# Reshaping a minibinder for tRNA-specific adenosine deaminase

The target is tRNA-specific adenosine deaminase, possibly a single domain of it, and the binder is a 64-residue miniprotein. All structures and binding outcomes here come from computer predictions, not measurements.

Target sequence: MRELIGHFPKSLITAAIIDKKGKIISISSGNVYPPEKCTDPTAHSEVDAIRKACKKIKSCSLKGHWLYSTFEPCPLCSSAAVWAGVDGIVYSNNPKYRGKEDNWSFIPCQEIIKRSQYLNKTKLHKDFLIDETKHFFLE

Starting design: GSSHNYSEIFLFWKGEIDRHKKKKLKKAGSKEERKKILKEFKEIEKRALKKVKKFFKENMVENQ

In silico complex, binder last:
């Protein structure tokens, strides 16, 4: 029996919504673990952080806010950030530093952001702190 | 401007760095290995702080 764990990195991904003053509005490591008890397959760290931030500020818009993630957002999470209208996305590690088992990032975040610029002028800063974090997700 | 501070951004990244440091320390088998790990992560943290400061000033603080 295959587990959802085979599609996620073994190290936890942490994400935060941070406003333009540098304040953390929300932080999350998601709600999909353990996989056998998961009831919401979309509760990734990034999506959960977005939901929590929107609840806290009582708005569907995260204009003036940035999504920070320890790992490249998957297509679901990248698109969620676009829909939330974040000013930008910053991520550190990514599938190429896990070796060759990148089954969950089937469309790179960069491509999602590139193709969605007409909807939201989302800035993207990939590989942030990669020299410091590149080994965190190795197995 | 308003009160802007990179400190919470740095704490976000430091939390991730510390979590990995703790995992490596649990696997260390000697005082020599632990000392090497602590030194390595001190350098990692210092570089991260410098990059976070620079990123915040260049990308999140208005210059006008």
């Amino acid at each position: 029996m295959r587990e959802l764990i085979g599609h996620f990195p073994k190290s936890l991904i942490t994400a935060a919504i941070i406003d333009k003053k540098g304040k953390i509005i929300s932080i999350s490591s998601g709600n999909v673990y353990p996989p056998e008890k998961c009831t919401d397959p979309t509760a990734h760290s990034e999506v959960d952080a977005i939901r929590k931030a929107c609840k806290k500020i009582k708005s569907c818009s995260l204009k003036g806010h940035w999504l920070y993630s320890t790992f490249e957002p998957c297509p679901l999470c990248s698109s969620a950030a676009v829909w939330a209208g974040v000013d930008g996305i910053v991520y550190s590690n990514n599938p190429k530093y896990r070796g060759k088992e990148d089954n969950w990032s089937f469309i790179p975040c960069q491509e999602i952001i590139k193709r969605s610029q007409y909807l939201n002028k989302t800035k993207l800063h990939k590989d942030f702190l990669i020299d410091e974090t590149k080994h965190f997700f190795l197995e | 401007g308003s009160s802007h501070n990179y400190s919470e951004i740095f704490l976000f990244w430091k939390g991730e760095i510390d979590r990995h440091k703790k995992k490596k320390l649990k696997k260390a088998g000697s005082k020599e290995e632990r000392k090497k790990i602590l030194k390595e992560f001190k350098e990692i943290e210092k570089r991260a702080l410098k990059k976070v400061k620079k990123f915040f000033k260049e990308n999140m603080v208005e210059n006008q």

The binder lays two helices against the target. From the first, F12 and W13 reach a largely nonpolar surface around target A16 and Y68. From the second, F55 meets target W66, V90, H125 and F128, while R47 and K51 form salt bridges with target E132. The binder's N-terminal loop runs past target K21.

Each candidate makes changes to the best binder so far, called the parent.

## E8->R and N59->Y

If we introduce E8->R and N59->Y, does predicted binding go down?

Result: Yes, it drops steeply. Binder E8 touches target K23 and hydrogen-bonds to the backbone of I24, whereas arginine reaches only G22. Its positive charge may sit poorly among the target's lysines. Y59 stays against target W66 and H125 but loses the hydrogen bond to the latter.

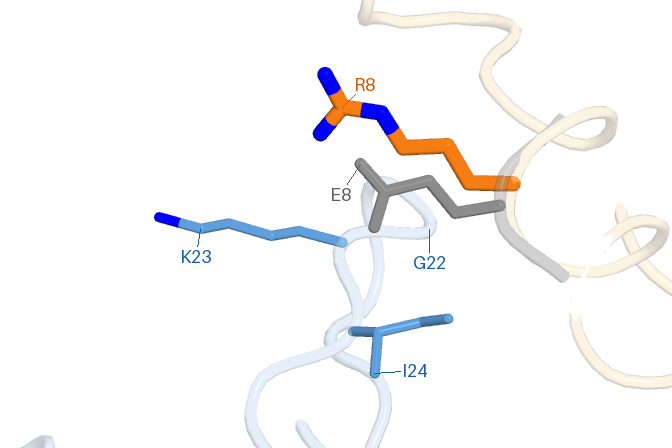
E8->R near target G22, K23 and I24, with the old side chain gray, the new one orange and target residues blue. Here and below, any dashes link polar atoms that lie close in one sampled model; only those that persist from model to model count as bonds in the text.

## H4->P and N59->V

Is the H4->P, N59->V candidate expected to bind worse?

Result: No, better, and it becomes the parent. P4 keeps the contact with target K21, and binder S2 gains a backbone hydrogen bond there, perhaps because proline steadies the loop. V59 trades the hydrogen bond to target H125 for nonpolar contact and still meets W66. Either change could be responsible.

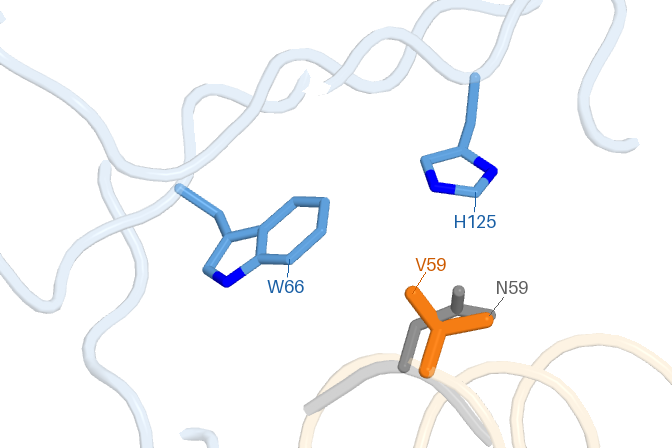
N59->V beside target W66 and H125.

## F12->I, E16->S and R47->F

Do F12->I, E16->S and R47->F give the target a stronger predicted partner than the parent?

Result: No, a much weaker one. Without the broad ring, binder position 12 loses target T14, A15, I27 and T70. The short S16 only grazes target L12 and F136, and F47 cannot form a salt bridge with target E132.

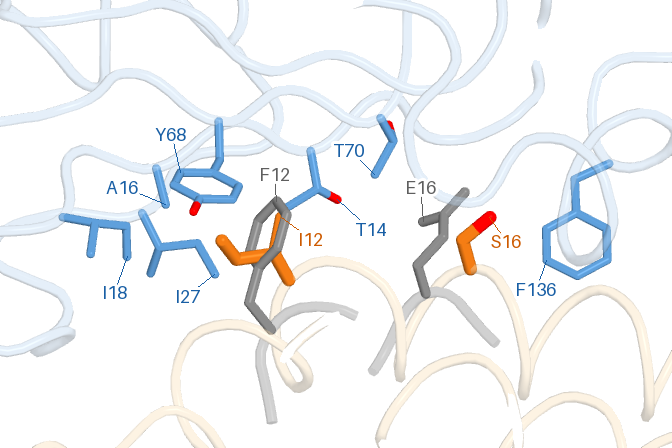
F12->I and E16->S among target T14, A16, I27, Y68, T70 and F136.

## E8->R and F55->R

How does the E8->R, F55->R candidate compare with the parent on predicted binding?

Result: Far behind it. The prediction cannot place the binder reliably, so the new contacts are unknown. Plausibly, a charged arginine suits the target's aromatic patch around F128 poorly, though E8->R may also contribute.

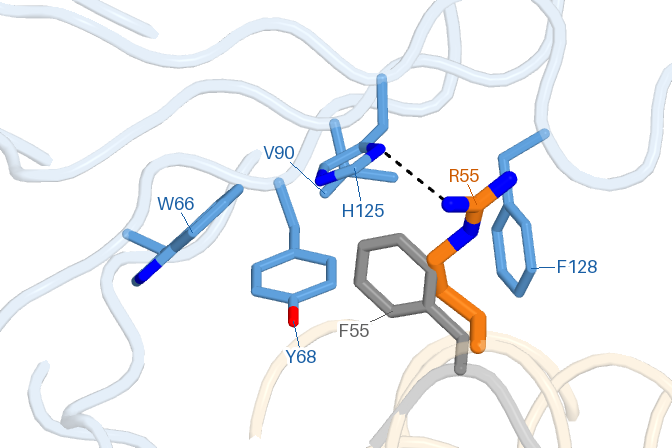
F55->R with target W66, Y68, V90, H125 and F128.

## N5->Q and E16->K

With N5->Q and E16->K, does modelled binding fall?

Result: Yes, it falls. Q5 loses the backbone hydrogen bond to target K21, and binder S2 and P4 let go as well. K16 adds a hydrogen bond to target T14, which apparently does not make up for the loosened loop.

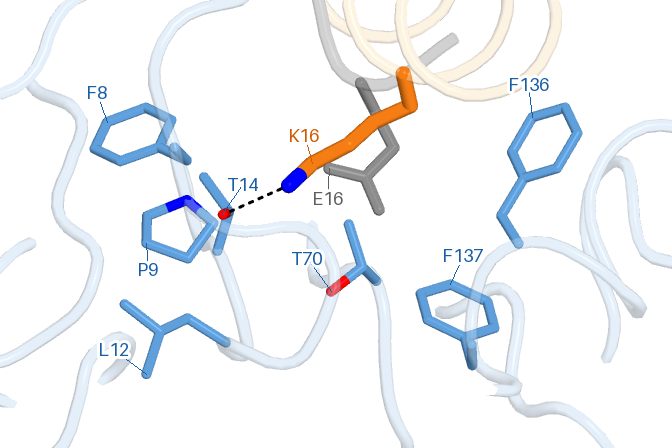
E16->K near target T14, T70 and F136.

## E8->Q, E16->I and F55->E

Is a candidate with E8->Q, E16->I and F55->E predicted to bind worse?

Result: Yes, worse. Q8 and I16 preserve their predecessors' contacts, so suspicion falls on E55. It hydrogen-bonds to target Y68 but leaves V90 and H125, putting a charge where a ring covered nonpolar surface.

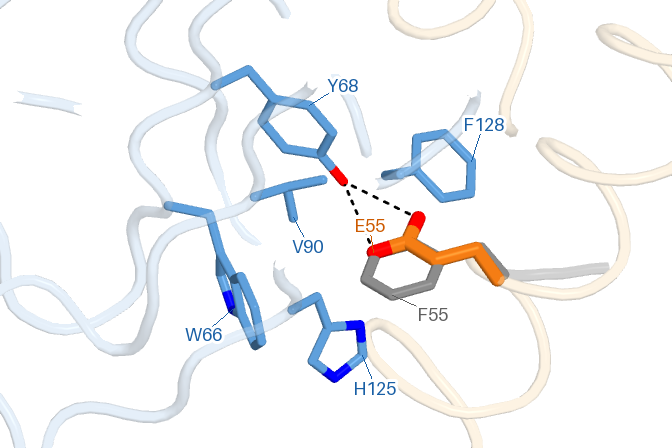
F55->E with target Y68, V90, H125 and F128.

## N5->S, E16->M and E32->K

Do N5->S, E16->M and E32->K make a stronger partner in the model?

Result: Yes, a stronger one, and all three carry forward. S5 keeps the backbone hydrogen bond to target K21. M16 adds target T133 to T70 and F136, and its flexible, nonpolar chain may fit there better than glutamate. Position 32 has no stable target contact before or after. No change is tested alone.

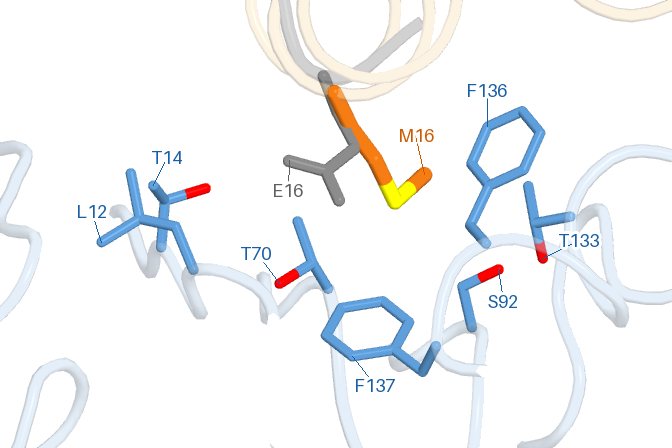
E16->M near target T70, T133 and F136.

## P4->I and A48->R

Where do P4->I and A48->R leave predicted binding relative to the parent?

Result: Far behind. I4 only brushes target K21, and binder S2 and S5 lose their hydrogen bonds to it. R48 touches target L129 as alanine does, but may bring too much bulk and charge.

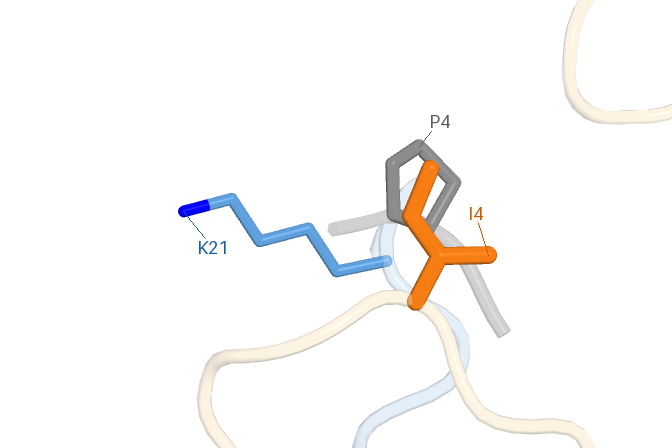
P4->I beside target K21.

## E8->I and R19->K

If we make E8->I and R19->K, does computed binding weaken?

Result: Yes, sharply. I8 still touches target I24, but its side chain cannot hydrogen-bond to that backbone, and it leaves K23. K19 stays against target L12 without arginine's hydrogen bond to T14. Both lost polar links may matter.

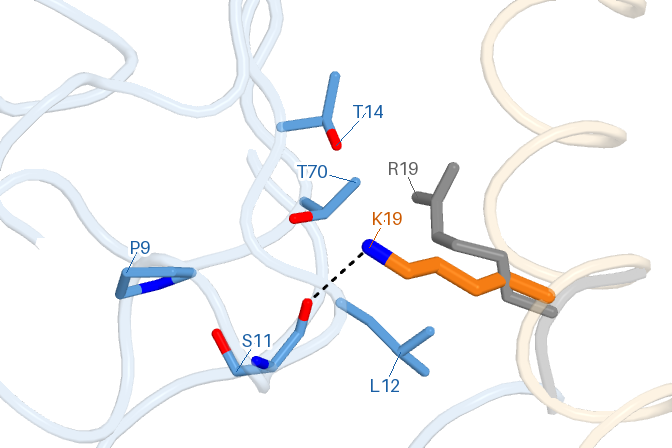
R19->K near target S11, L12 and T14.

## I9->S, H20->V and A48->N

Is the I9->S, H20->V, A48->N candidate expected to bind less well?

Result: Yes, much less well. The small, polar S9 gains a backbone hydrogen bond with target G22 but loses I18. V20 gives up the hydrogen bond to the backbone of target F136, and binder I17 and F41 lose that ring. N48 still touches target L129.

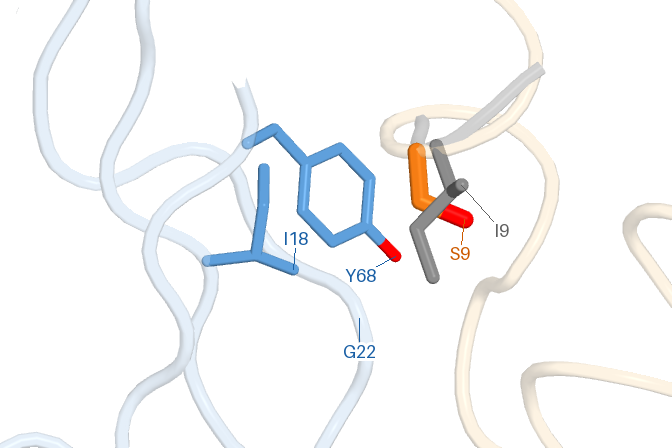
I9->S with target I18, G22 and Y68.

## S7->M and E43->K

Do S7->M and E43->K offer the target a stronger predicted partner?

Result: No, an equivalent one, so the parent stays. Neither position holds a lasting target contact with either side chain, which probably explains the tolerance.

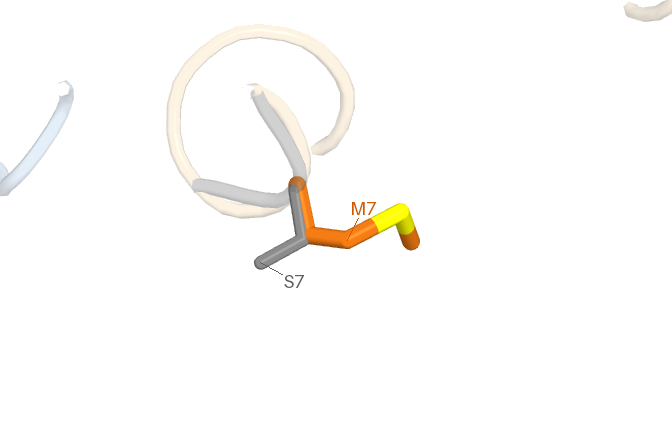
S7->M, with no target residue close enough to draw.

## F12->L and R47->K

How does the F12->L, R47->K candidate stack up in predicted binding?

Result: Far behind the parent. Leucine at binder position 12 loses target T14, A15, S69 and T70, suggesting that nonpolar character alone cannot replace the ring. K47 keeps the positive charge yet loses the salt bridge with target E132, so arginine's reach may matter.

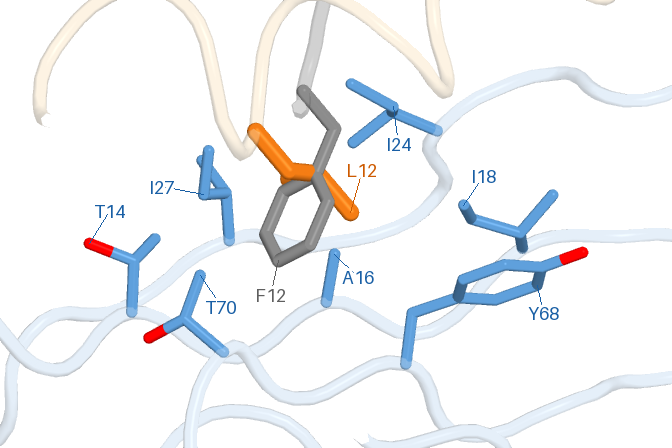
F12->L among target T14, A16, I27, Y68 and T70.

## S7->R and I9->P

With S7->R and I9->P, does predicted binding go down?

Result: No, it goes up, and this becomes the parent. P9 touches target I18, G22 and Y68, as isoleucine does, while R7 has no stable contact. Binder E8 gains a salt bridge with target K23, and F55 regains target W66. Proline may be tolerated because it lies early in the helix, but the contacts do not show which change helps.

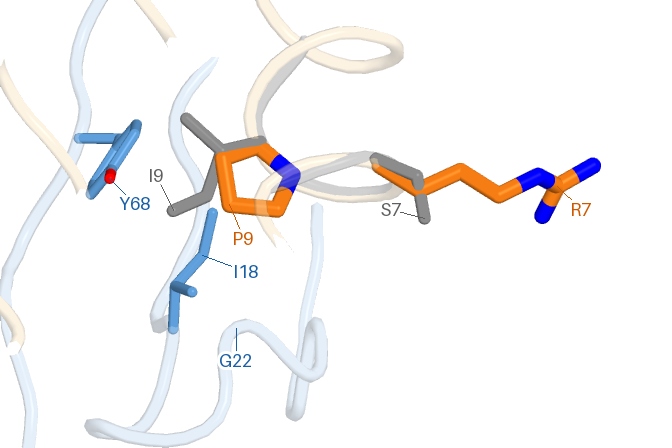
S7->R and I9->P, with target I18, G22 and Y68.

## E8->N and F55->S

Is the E8->N, F55->S candidate modelled to bind worse?

Result: Yes, worse. Neutral N8 loses the salt bridge with target K23 and hydrogen-bonds to the backbone of G22 instead of I24. S55 hydrogen-bonds to target H125 but no longer reaches W66 or V90.

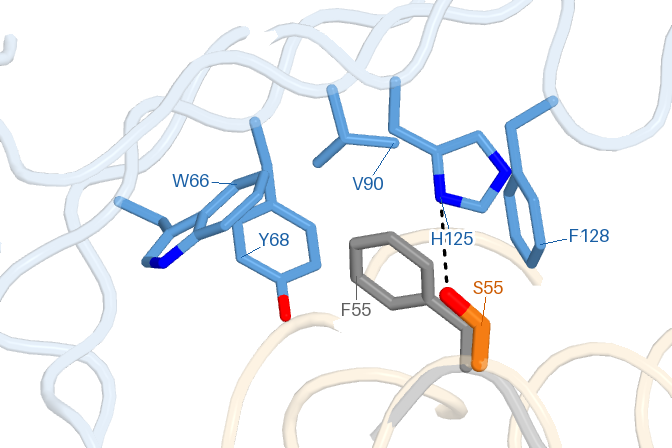
F55->S with target W66, V90, H125 and F128.

## I44->M and F55->Y

Are I44->M and F55->Y predicted to make a stronger partner?

Result: No, a weaker one. M44 adds contact with target F136, while binder R47 lies less closely against target E132. Y55 keeps most of phenylalanine's contacts but loses target W66. These modest shifts do not clearly explain the decline.

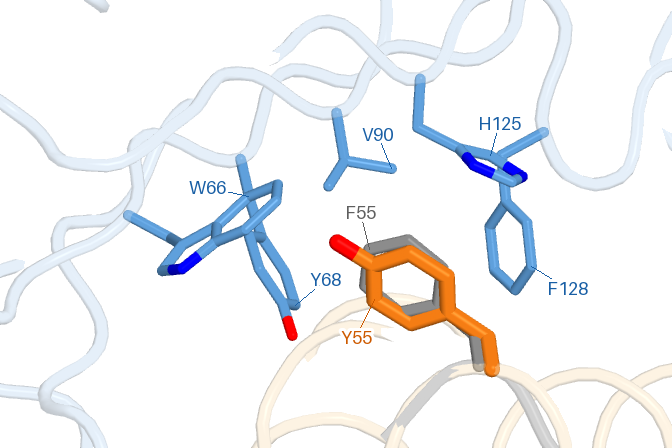
F55->Y with target W66, V90, H125 and F128.

## S5->K and F55->Q

Where does the S5->K, F55->Q candidate stand on computed binding?

Result: Behind the parent. K5 touches target K21 without the backbone hydrogen bond, and binder S2 and P4 detach, possibly through charge repulsion. The polar Q55 retains only target F128.

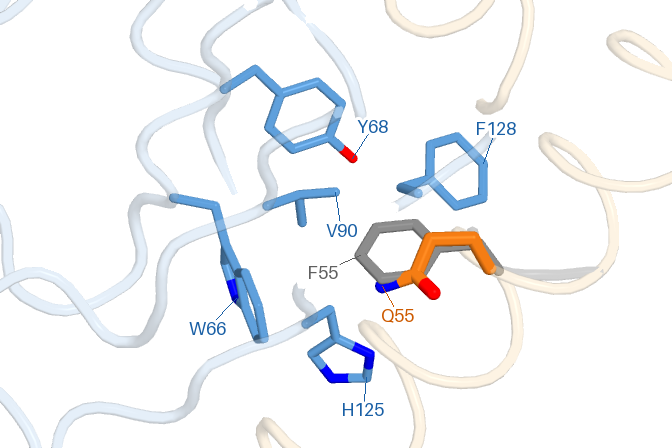
F55->Q with target W66, V90, H125 and F128.

## P9->L and R47->F

If we introduce P9->L and R47->F, does predicted binding drop?

Result: Yes, by a wide margin. L9 loses target G22, and binder W13 loses target S69, V90 and Y91, hinting that the first helix shifts. F47 again forfeits the salt bridge with target E132.

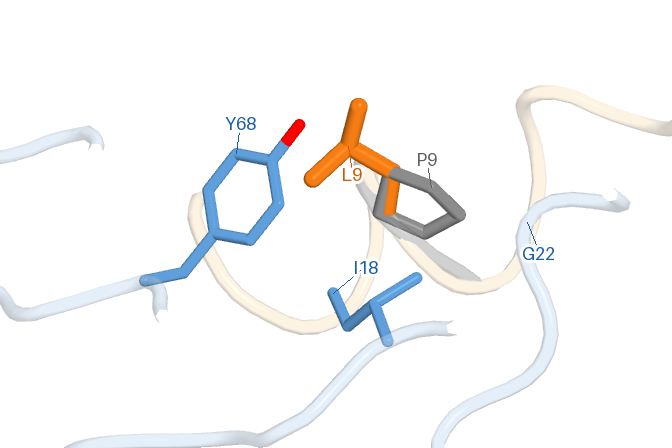
P9->L beside target I18, G22 and Y68.

## P9->R, F12->Y and F41->L

Is a candidate with P9->R, F12->Y and F41->L expected to bind worse?

Result: Yes, far worse. R9 leaves target I18 and Y68, and the binder's nearby polar links to target K21 and K23 break. Y12 keeps most ring contacts and adds hydrogen bonds to target T14 and T70, while L41 still meets target F136. Arginine is the likeliest cause, though it is not isolated.

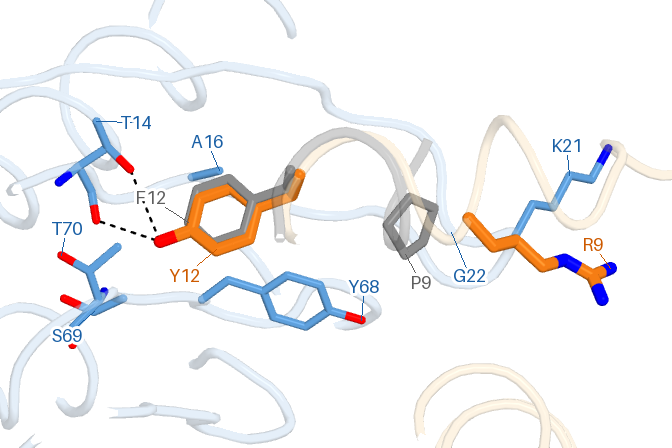
P9->R and F12->Y near target T14, K21, G22, Y68 and T70.

## I17->D and E62->D

Do I17->D and E62->D yield a stronger predicted partner?

Result: No, a weaker one. D17 loses target F136 and only skims E132 and T133, putting a negative charge near an acidic residue. Binder F41 also loses target F136. Position 62 has no stable contact either way.

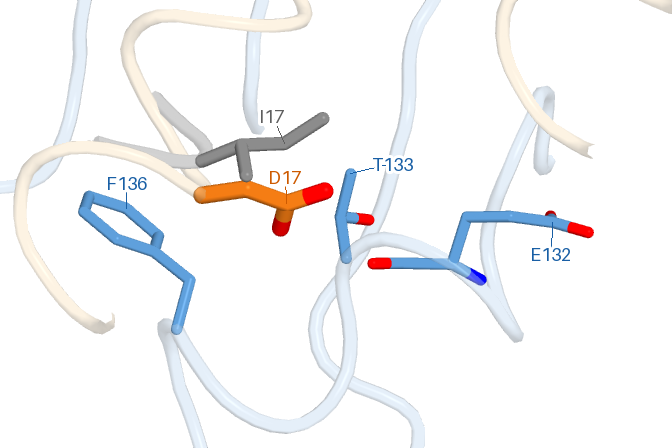
I17->D near target E132, T133 and F136.

## The best design

The best design is the S7->R, I9->P candidate, which inherits H4->P, N5->S, E16->M, E32->K and N59->V. It is predicted to bind far better than the starting design, and its interface is modelled with confidence.

Final sequence: GSSPSYREPFLFWKGMIDRHKKKKLKKAGSKKERKKILKEFKEIEKRALKKVKKFFKEVMVENQ

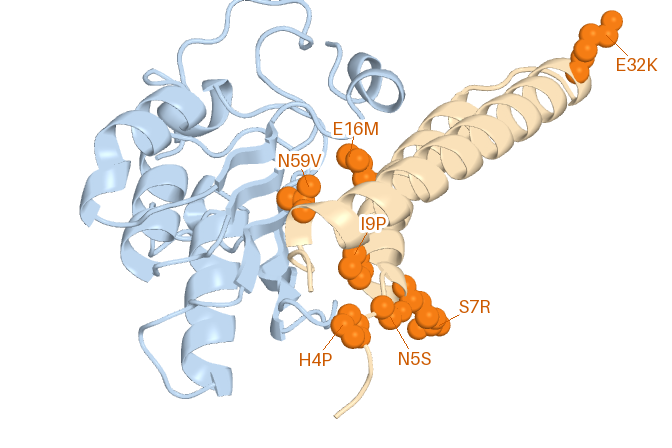
The whole final complex, with the target pale blue, the binder pale orange and side chains that differ from the start as orange spheres.

## What the target wants

The predictions favor an aromatic core, with binder F12 spread between target A16, I27, Y68 and T70, W13 beside it, and F55 against target W66, V90, H125 and F128. They also favor nonpolar M16, I17 and F41 around target F136, and V59 against target W66.

At the edges, they favor binder E8 by target K23 and I24, R19 by target T14, and R47 and K51 by target E132 and D131. Binder P4, S5 and P9 accompany a close fit along target K21 and G22, with backbone hydrogen bonds from S2 and S5.

The predictions lean against aliphatic side chains at binder position 12, polar or charged ones at 9, 17, 48 and 55, and replacing E8 or R47. Even tyrosine at 55 appears only in a weaker candidate. Because changes always come in groups, these preferences are inferences, and that for W13, which is never varied, rests on its contacts alone.